# Side-chain replacements in a minibinder against acylphosphatase

The starting design was a helical minibinder of 77 residues that rested against its target, acylphosphatase, mainly through its first and fourth helices.

Target sequence: MEASPSLCHCRARVYGLVQGVFYRASTQEKATQLGVAGWVRNCADGSVELEAFGTTTKVEELLAWCRRGPELARVDRVDIEWLPPPQHPDEWRQWNPFRVVR

Starting binder sequence: SREEMAELLDAALIAVLGPEGRRFREAMKEAFAAGDVEEIIRLYKANPDRERLKPILYDGFEDHLGLTEEEIEALLQ

This is the structural model for those sequences.
Amino acid sequence: MEASPSLCHCRARVYGLVQGVFYRASTQEKATQLGVAGWVRNCADGSVELEAFGTTTKVEELLAWCRRGPELARVDRVDIEWLPPPQHPDEWRQWNPFRVVR
Amino acid sequence: SREEMAELLDAALIAVLGPEGRRFREAMKEAFAAGDVEEIIRLYKANPDRERLKPILYDGFEDHLGLTEEEIEALLQ
């Protein structure tokens, strides 16, 4: 992991007051600004789930934002699962740009 | 509450469009508060950044007006 390539892949689950607060739309906007590919969705238990692909720096920036969320959201916890990084950005082309899955 | 929804919507619109365009944001908030789907769509289609507004409209229609994804897709065509 020391001299790893700059590419990164994760899944995250966001808990708190995160549905009904435009969290999904805000996440898409932030990810697009950062150039992070992936998707975000509401889960039946009231949480928000996302998957992200990009450079390690940009994915970490997105996750840092996810811990804050949009104004008036209350983020209690973000569970992150780091997944094997893709070798090329073409492997996530279908998720670029970042989108809301409903 | 409707006041909370209006604050949330305003913040989301500012995040996408920037702080300018207060008239548009006020009209959109009023339309959502009234449940006026026709007016929401009119405002959306008239905005030059409408593609960036789609996720906000999806969230608002789904979470606050109870529309299904299929209904929203048909409206935003």

Binder Leu8, Leu9, Ala12, Ile56, Asp59 and His64 surrounded Phe22, a loop residue of the target. The binder's acidic Asp59, Glu62 and Asp63 faced target Arg24, and the first two also reached target Arg102. Binder Arg52 paired with target Glu29, while helix 1 extended to target Glu71 and Leu72.

All structures, and all gains, losses and ties described here, were estimated by computation and not measured. Each round made one replacement in the baseline, the best design up to that point.

## 1. Proline 55 to isoleucine

Binder Pro55, in helix 4, lay against target Ala25 and Gln28, and its backbone formed a hydrogen bond with target Arg102. With isoleucine in its place, the predicted effect was negative and the baseline was kept. The variant could not be placed reliably on the target, leaving its contacts unknown. Proline's compact ring may have suited this spot better than a branched side chain.

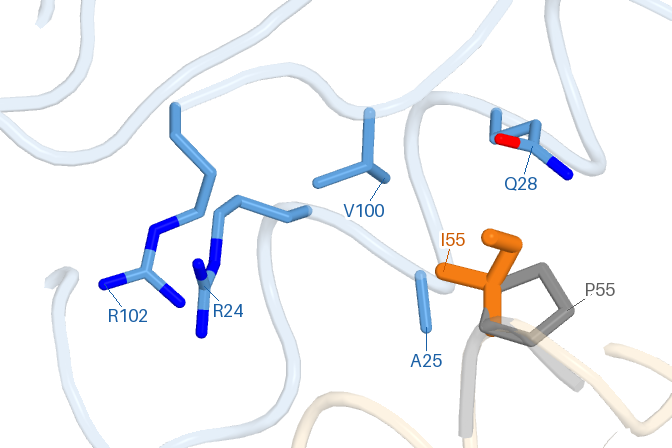
Proline 55 to isoleucine near target Ala25, Gln28 and Arg102, with the old side chain in gray, the new one in orange and target residues in blue. Throughout, dashed lines are the polar contacts of just the one model drawn; the description keeps to bonds found in a majority of the models.

## 2. Aspartate 59 to glutamine

Binder Asp59, also in helix 4, formed salt bridges with target Arg24 and Arg102, accepted a hydrogen bond from the Ala25 backbone and touched Phe22. Changing it to glutamine sharply decreased predicted affinity, and the replacement was dropped. No dependable binding arrangement emerged. Glutamine is longer and uncharged, so it probably could neither balance the two arginines nor meet the backbone at the same distance.

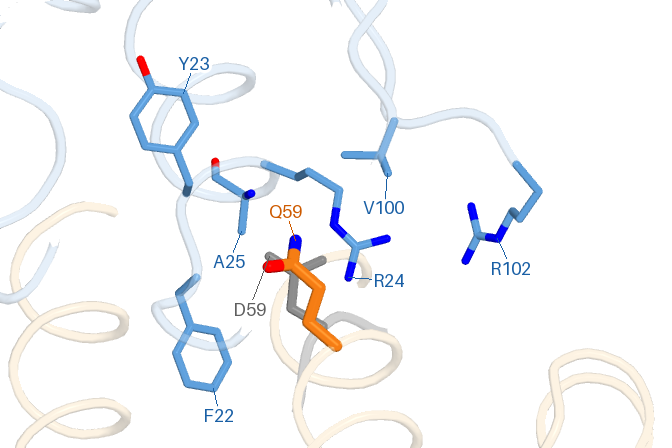
Aspartate 59 to glutamine, shown with target Phe22, Arg24, Ala25 and Arg102.

## 3. Glycine 35 to arginine

Gly35 sat in a binder loop and had no lasting contact with the target. The arginine variant scored above the starting design and became the baseline. Arg35 also stayed clear of the target, so contacts did not explain the gain. An indirect influence on the loop or on the binder's overall charge was possible.

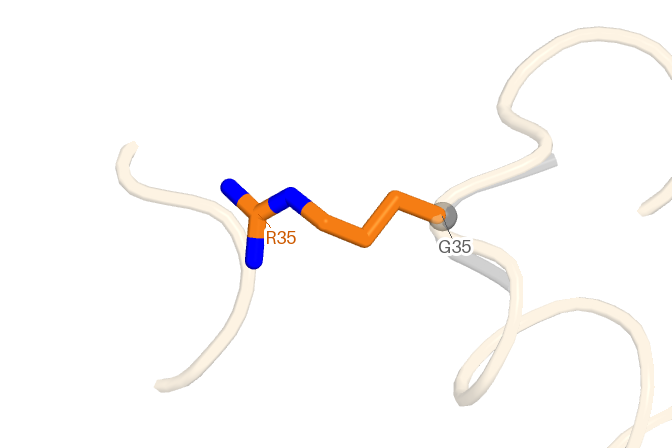
Glycine 35 to arginine, with no target residue near enough to be drawn.

## 4. Histidine 64 to tyrosine

In helix 4, binder His64 was hydrogen-bonded to the backbone of target Gly20 and leaned on Phe22. Tyrosine here was expected to reduce affinity greatly and was not retained. The modelled complex was too uncertain to assign contacts. Tyrosine is aromatic too, but its polar group lies farther out, which may have prevented the same bond to the target loop.

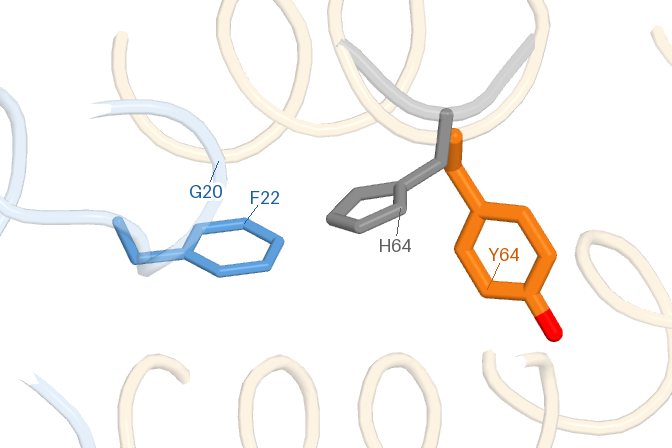
Histidine 64 to tyrosine beside target Gly20 and Phe22.

## 5. Tyrosine 58 to lysine

Binder Tyr58, in helix 4, rested against target Arg102. Predicted affinity increased when it became lysine, and the replacement joined Arg35 in the baseline. Lys58 still touched Arg102 and added a hydrogen bond to it through its own backbone, although binder Glu62 lost some close contact with that arginine. Since lysine and arginine are both positive, attraction between their side chains was an unlikely cause. Removing the bulky ring may instead have let Arg102 approach the binder's main chain.

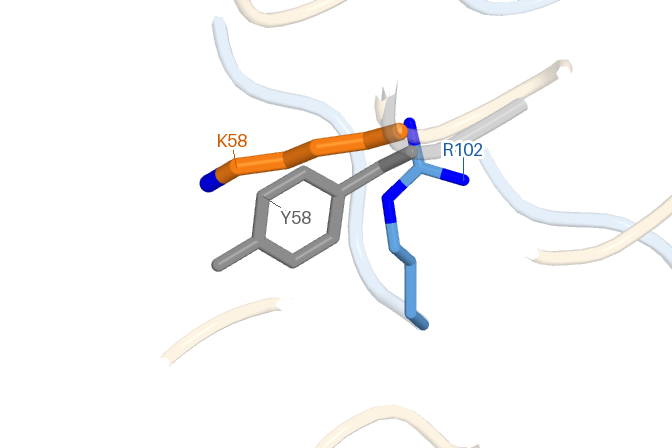
Tyrosine 58 to lysine next to target Arg102.

## 6. Valine 16 to arginine

Val16, in the binder's first helix, touched target Glu29. With arginine there, the design scored below the baseline and was set aside. Arg16 kept the contact and added a salt bridge with Glu29 and a hydrogen bond to the backbone of target Ala25. However, the bond from binder Pro55 to target Arg102 disappeared. That loss may have outweighed the additions, particularly as Glu29 already had a partner in binder Arg52.

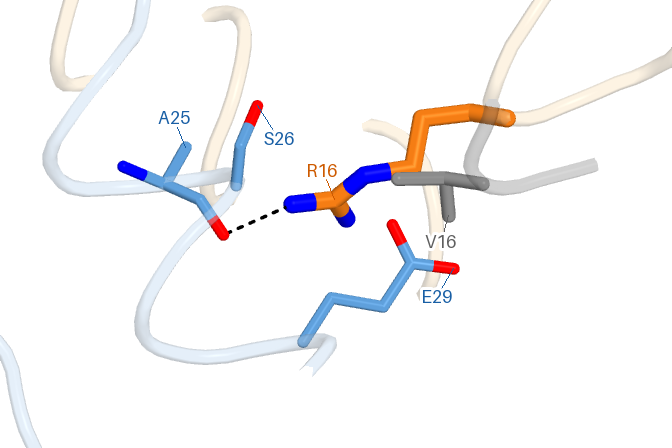
Valine 16 to arginine, shown with target Ala25, Ser26 and Glu29.

## 7. Proline 55 to isoleucine

This replacement was tested again, now alongside Arg35 and Lys58. Binder Pro55 still contacted target Ala25 and Gln28 and bonded through its backbone to Arg102. The predicted effect was strongly negative, so proline stayed. This time contacts could be assigned: Ile55 touched Ala25 and Gln28 but lacked the bond to Arg102. Both tests were consistent with proline shaping the local backbone in a way that isoleucine did not reproduce.

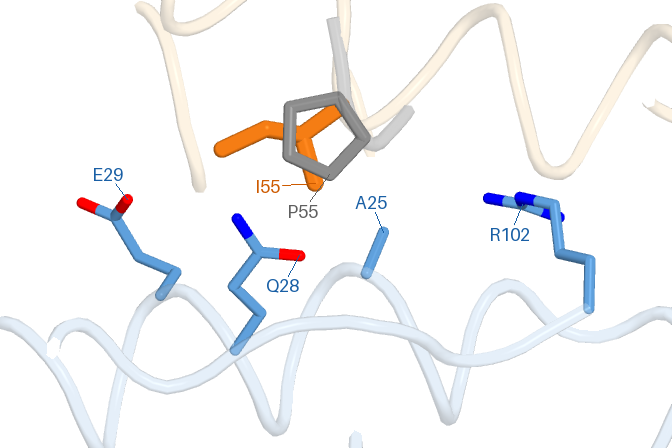
Proline 55 to isoleucine among target Ala25, Gln28, Glu29 and Arg102.

## 8. Arginine 52 to methionine

From helix 4, binder Arg52 formed a salt bridge with Glu29 on the target helix. Methionine scored far below the baseline and was discarded. The prediction did not settle on a trustworthy placement. Methionine offers a long, flexible chain without a charge, which suggested that ion pairing with Glu29 was what this position supplied.

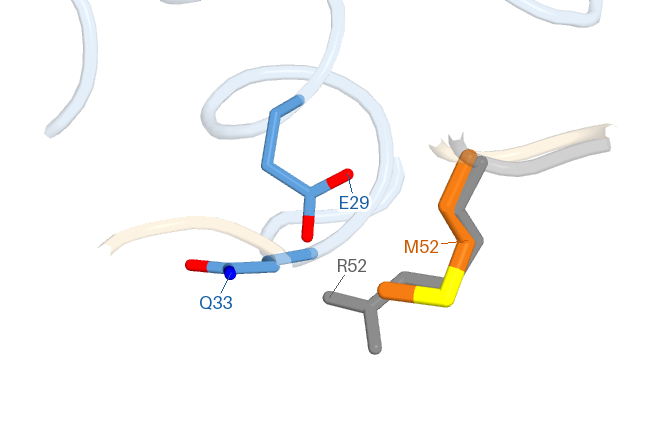
Arginine 52 to methionine near target Glu29 and Gln33, with the variant superimposed on the earlier design's pose.

## 9. Glycine 60 to valine

Binder Gly60, in helix 4, only grazed target Phe22. Introducing valine caused a large decrease in predicted affinity, and the baseline stood. How this variant would sit on the target remained unresolved. Glycine's lack of a side chain probably left room for the Phe22 ring, which valine's branches would crowd.

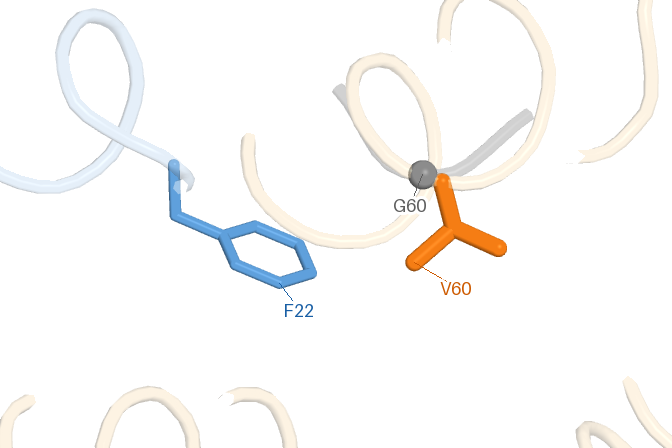
Glycine 60 to valine beside target Phe22.

## 10. Glutamate 69 to alanine

Glu69, in the binder's fifth helix, lay against target Arg102 without forming a salt bridge. Alanine was expected to reduce affinity substantially and was not carried forward. Ala69 still touched Arg102, so the contacts alone did not account for the drop. A negative charge near this arginine may have been useful even without direct pairing.

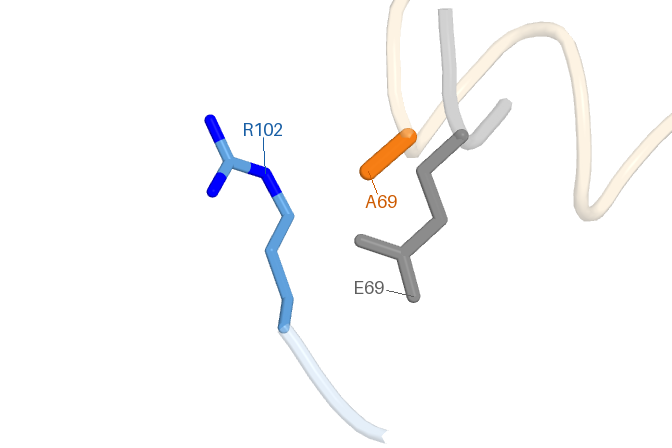
Glutamate 69 to alanine near target Arg102.

## 11. Leucine 8 to alanine

Binder Leu8, in helix 1, contacted the hydrophobic target residues Val21, Phe22 and Leu72. Shortening it to alanine had a positive predicted effect, and the baseline now carried Ala8, Arg35 and Lys58. Ala8 reached the same target residues. A methyl group was apparently enough for this patch, and the smaller side chain may have let the helix settle more comfortably against the target's loops.

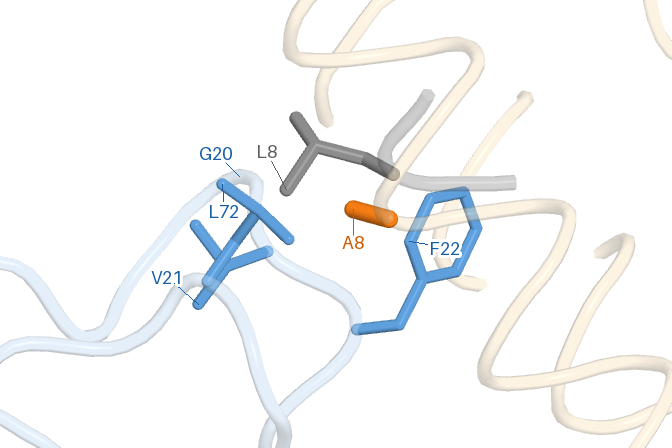
Leucine 8 to alanine, shown with target Gly20, Val21, Phe22 and Leu72.

## 12. Glycine 60 to alanine

Binder Gly60, still in marginal contact with target Phe22, was next changed to alanine. Predicted affinity decreased, and glycine was kept. Ala60 made fuller contact with Phe22, but binder Ala8 no longer reached target Val21. Even one methyl group seemed to shift the fit around this loop, though the penalty was milder than valine's had been.

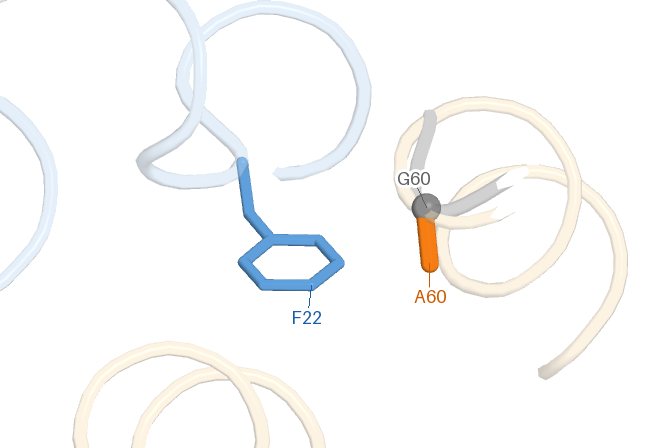
Glycine 60 to alanine against target Phe22.

## 13. Valine 16 to arginine

Binder Val16, which touched target Glu29, was again changed to arginine, now with Ala8 present. The variant scored about level with the baseline and was not adopted. Arg16 once more formed a salt bridge with Glu29 and a hydrogen bond to the target's Ala25 backbone, this time with no loss elsewhere. The extra bonds thus brought no net benefit in either test, perhaps because immobilizing a long side chain and stripping away its water offset them.

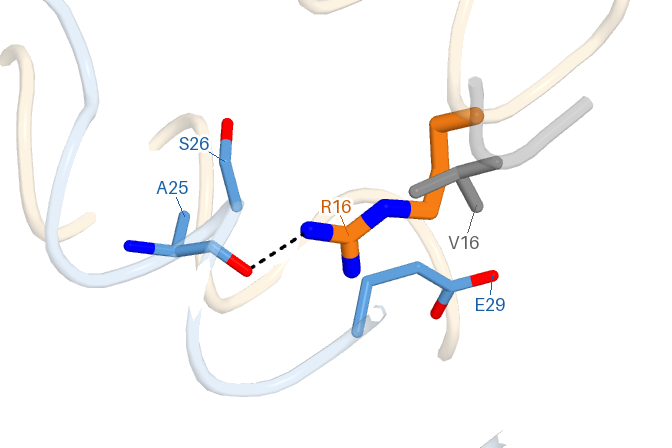
Valine 16 to arginine near target Ala25, Ser26 and Glu29.

## 14. Glutamate 69 to aspartate

Binder Glu69, resting on target Arg102, was replaced by the shorter acidic residue. The predicted effect was essentially neutral, and glutamate remained. Asp69 held the contact, and the backbone bond from binder Lys58 to Arg102, by then absent from the baseline, reappeared. Set beside the alanine result, this suggested that charge mattered more here than exact length.

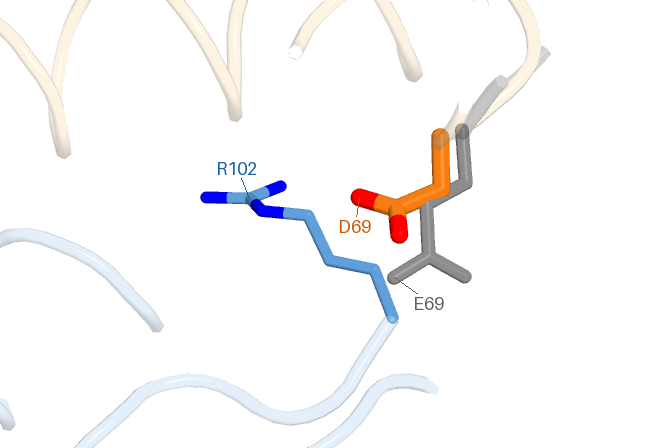
Glutamate 69 to aspartate next to target Arg102.

## 15. Glycine 60 to methionine

Methionine was placed at binder position 60, where glycine just brushed target Phe22. The design scored far below the baseline, which was left unchanged. Met60 pressed on Phe22, and the contact between binder Ala8 and target Val21 was lost, as it had been with Ala60. Small, branched and flexible side chains had all lowered predicted affinity here, pointing to a shortage of space.

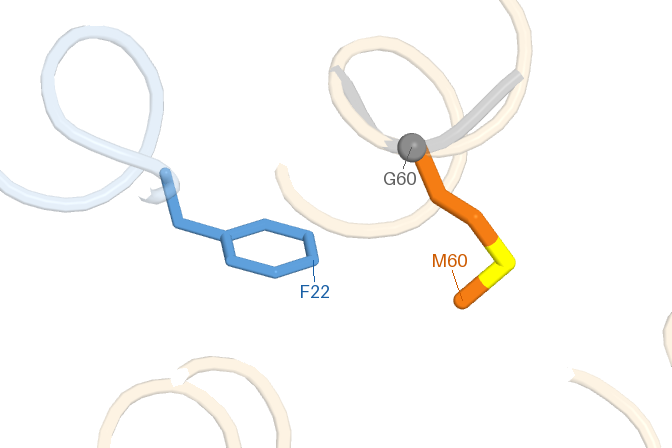
Glycine 60 to methionine alongside target Phe22.

## 16. Leucine 9 to phenylalanine

Binder Leu9, in helix 1, was one of the nonpolar residues around target Phe22. Phenylalanine was expected to reduce affinity markedly and was rejected. Phe9 touched Phe22, and binder Phe32 gained a contact with it too, but binder Ala8 again parted from target Val21. The larger ring probably rearranged an already well-filled pocket at the expense of the neighboring fit.

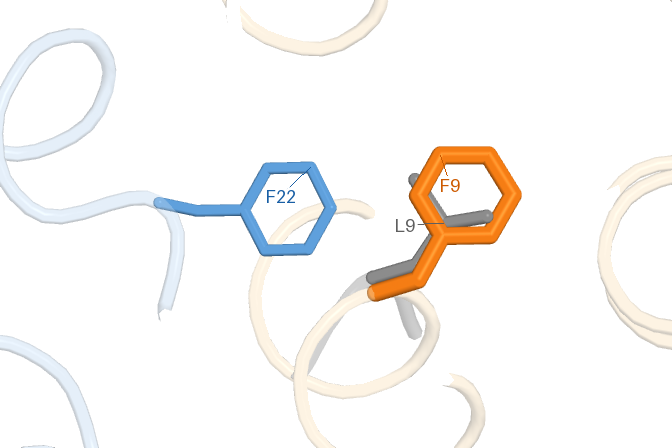
Leucine 9 to phenylalanine beside target Phe22.

## The resulting design

The best design was the baseline established in round 11, which combined leucine 8 to alanine, glycine 35 to arginine and tyrosine 58 to lysine.

Final binder sequence: SREEMAEALDAALIAVLGPEGRRFREAMKEAFAARDVEEIIRLYKANPDRERLKPILKDGFEDHLGLTEEEIEALLQ

It scored far above the starting design, and its interface was predicted with confidence. The original salt bridges persisted, binder Asp63 also formed a hydrogen bond with target Asn42, and binder His64 lay against target Gly20. Lys58 touched target Arg102 without the backbone bond, which therefore appeared to be intermittent. Binder Glu7 sat near the like charge of target Glu71, a possible repulsion that was not tested.

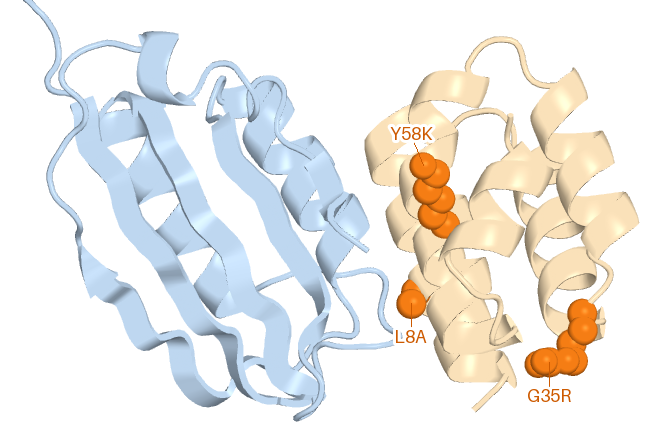
The whole final complex, with the target in pale blue, the binder in pale orange and the side chains that differ from the start as orange spheres.

## What the predictions favor for this target

The predictions favored a close-fitting, mostly nonpolar pocket for target Phe22, with alanine at binder position 8, leucine at 9 and glycine at 60. Binder Ala12 and Ile56 also lined it but were not varied. At its edge, His64 supplied a hydrogen bond to the target's Gly20 backbone.

Around the pocket, they favored complementary charges: Asp59 toward target Arg24 and Arg102, supported by the untested Glu62 and Asp63; either acidic residue at 69; and Arg52 opposite target Glu29. Near target Arg102, proline was preferred to isoleucine at binder position 55, and lysine to tyrosine at 58. Arg35 helped from outside the interface for reasons that remained unclear.

The changes to avoid, by these predictions, were adding bulk around target Phe22, neutralizing binder positions 52, 59 or 69, and disturbing the backbone bond at 55. A second arginine for target Glu29, at binder position 16, offered no advantage. Additional contacts did not by themselves raise predicted affinity, whereas two of the retained replacements made an interface side chain less bulky.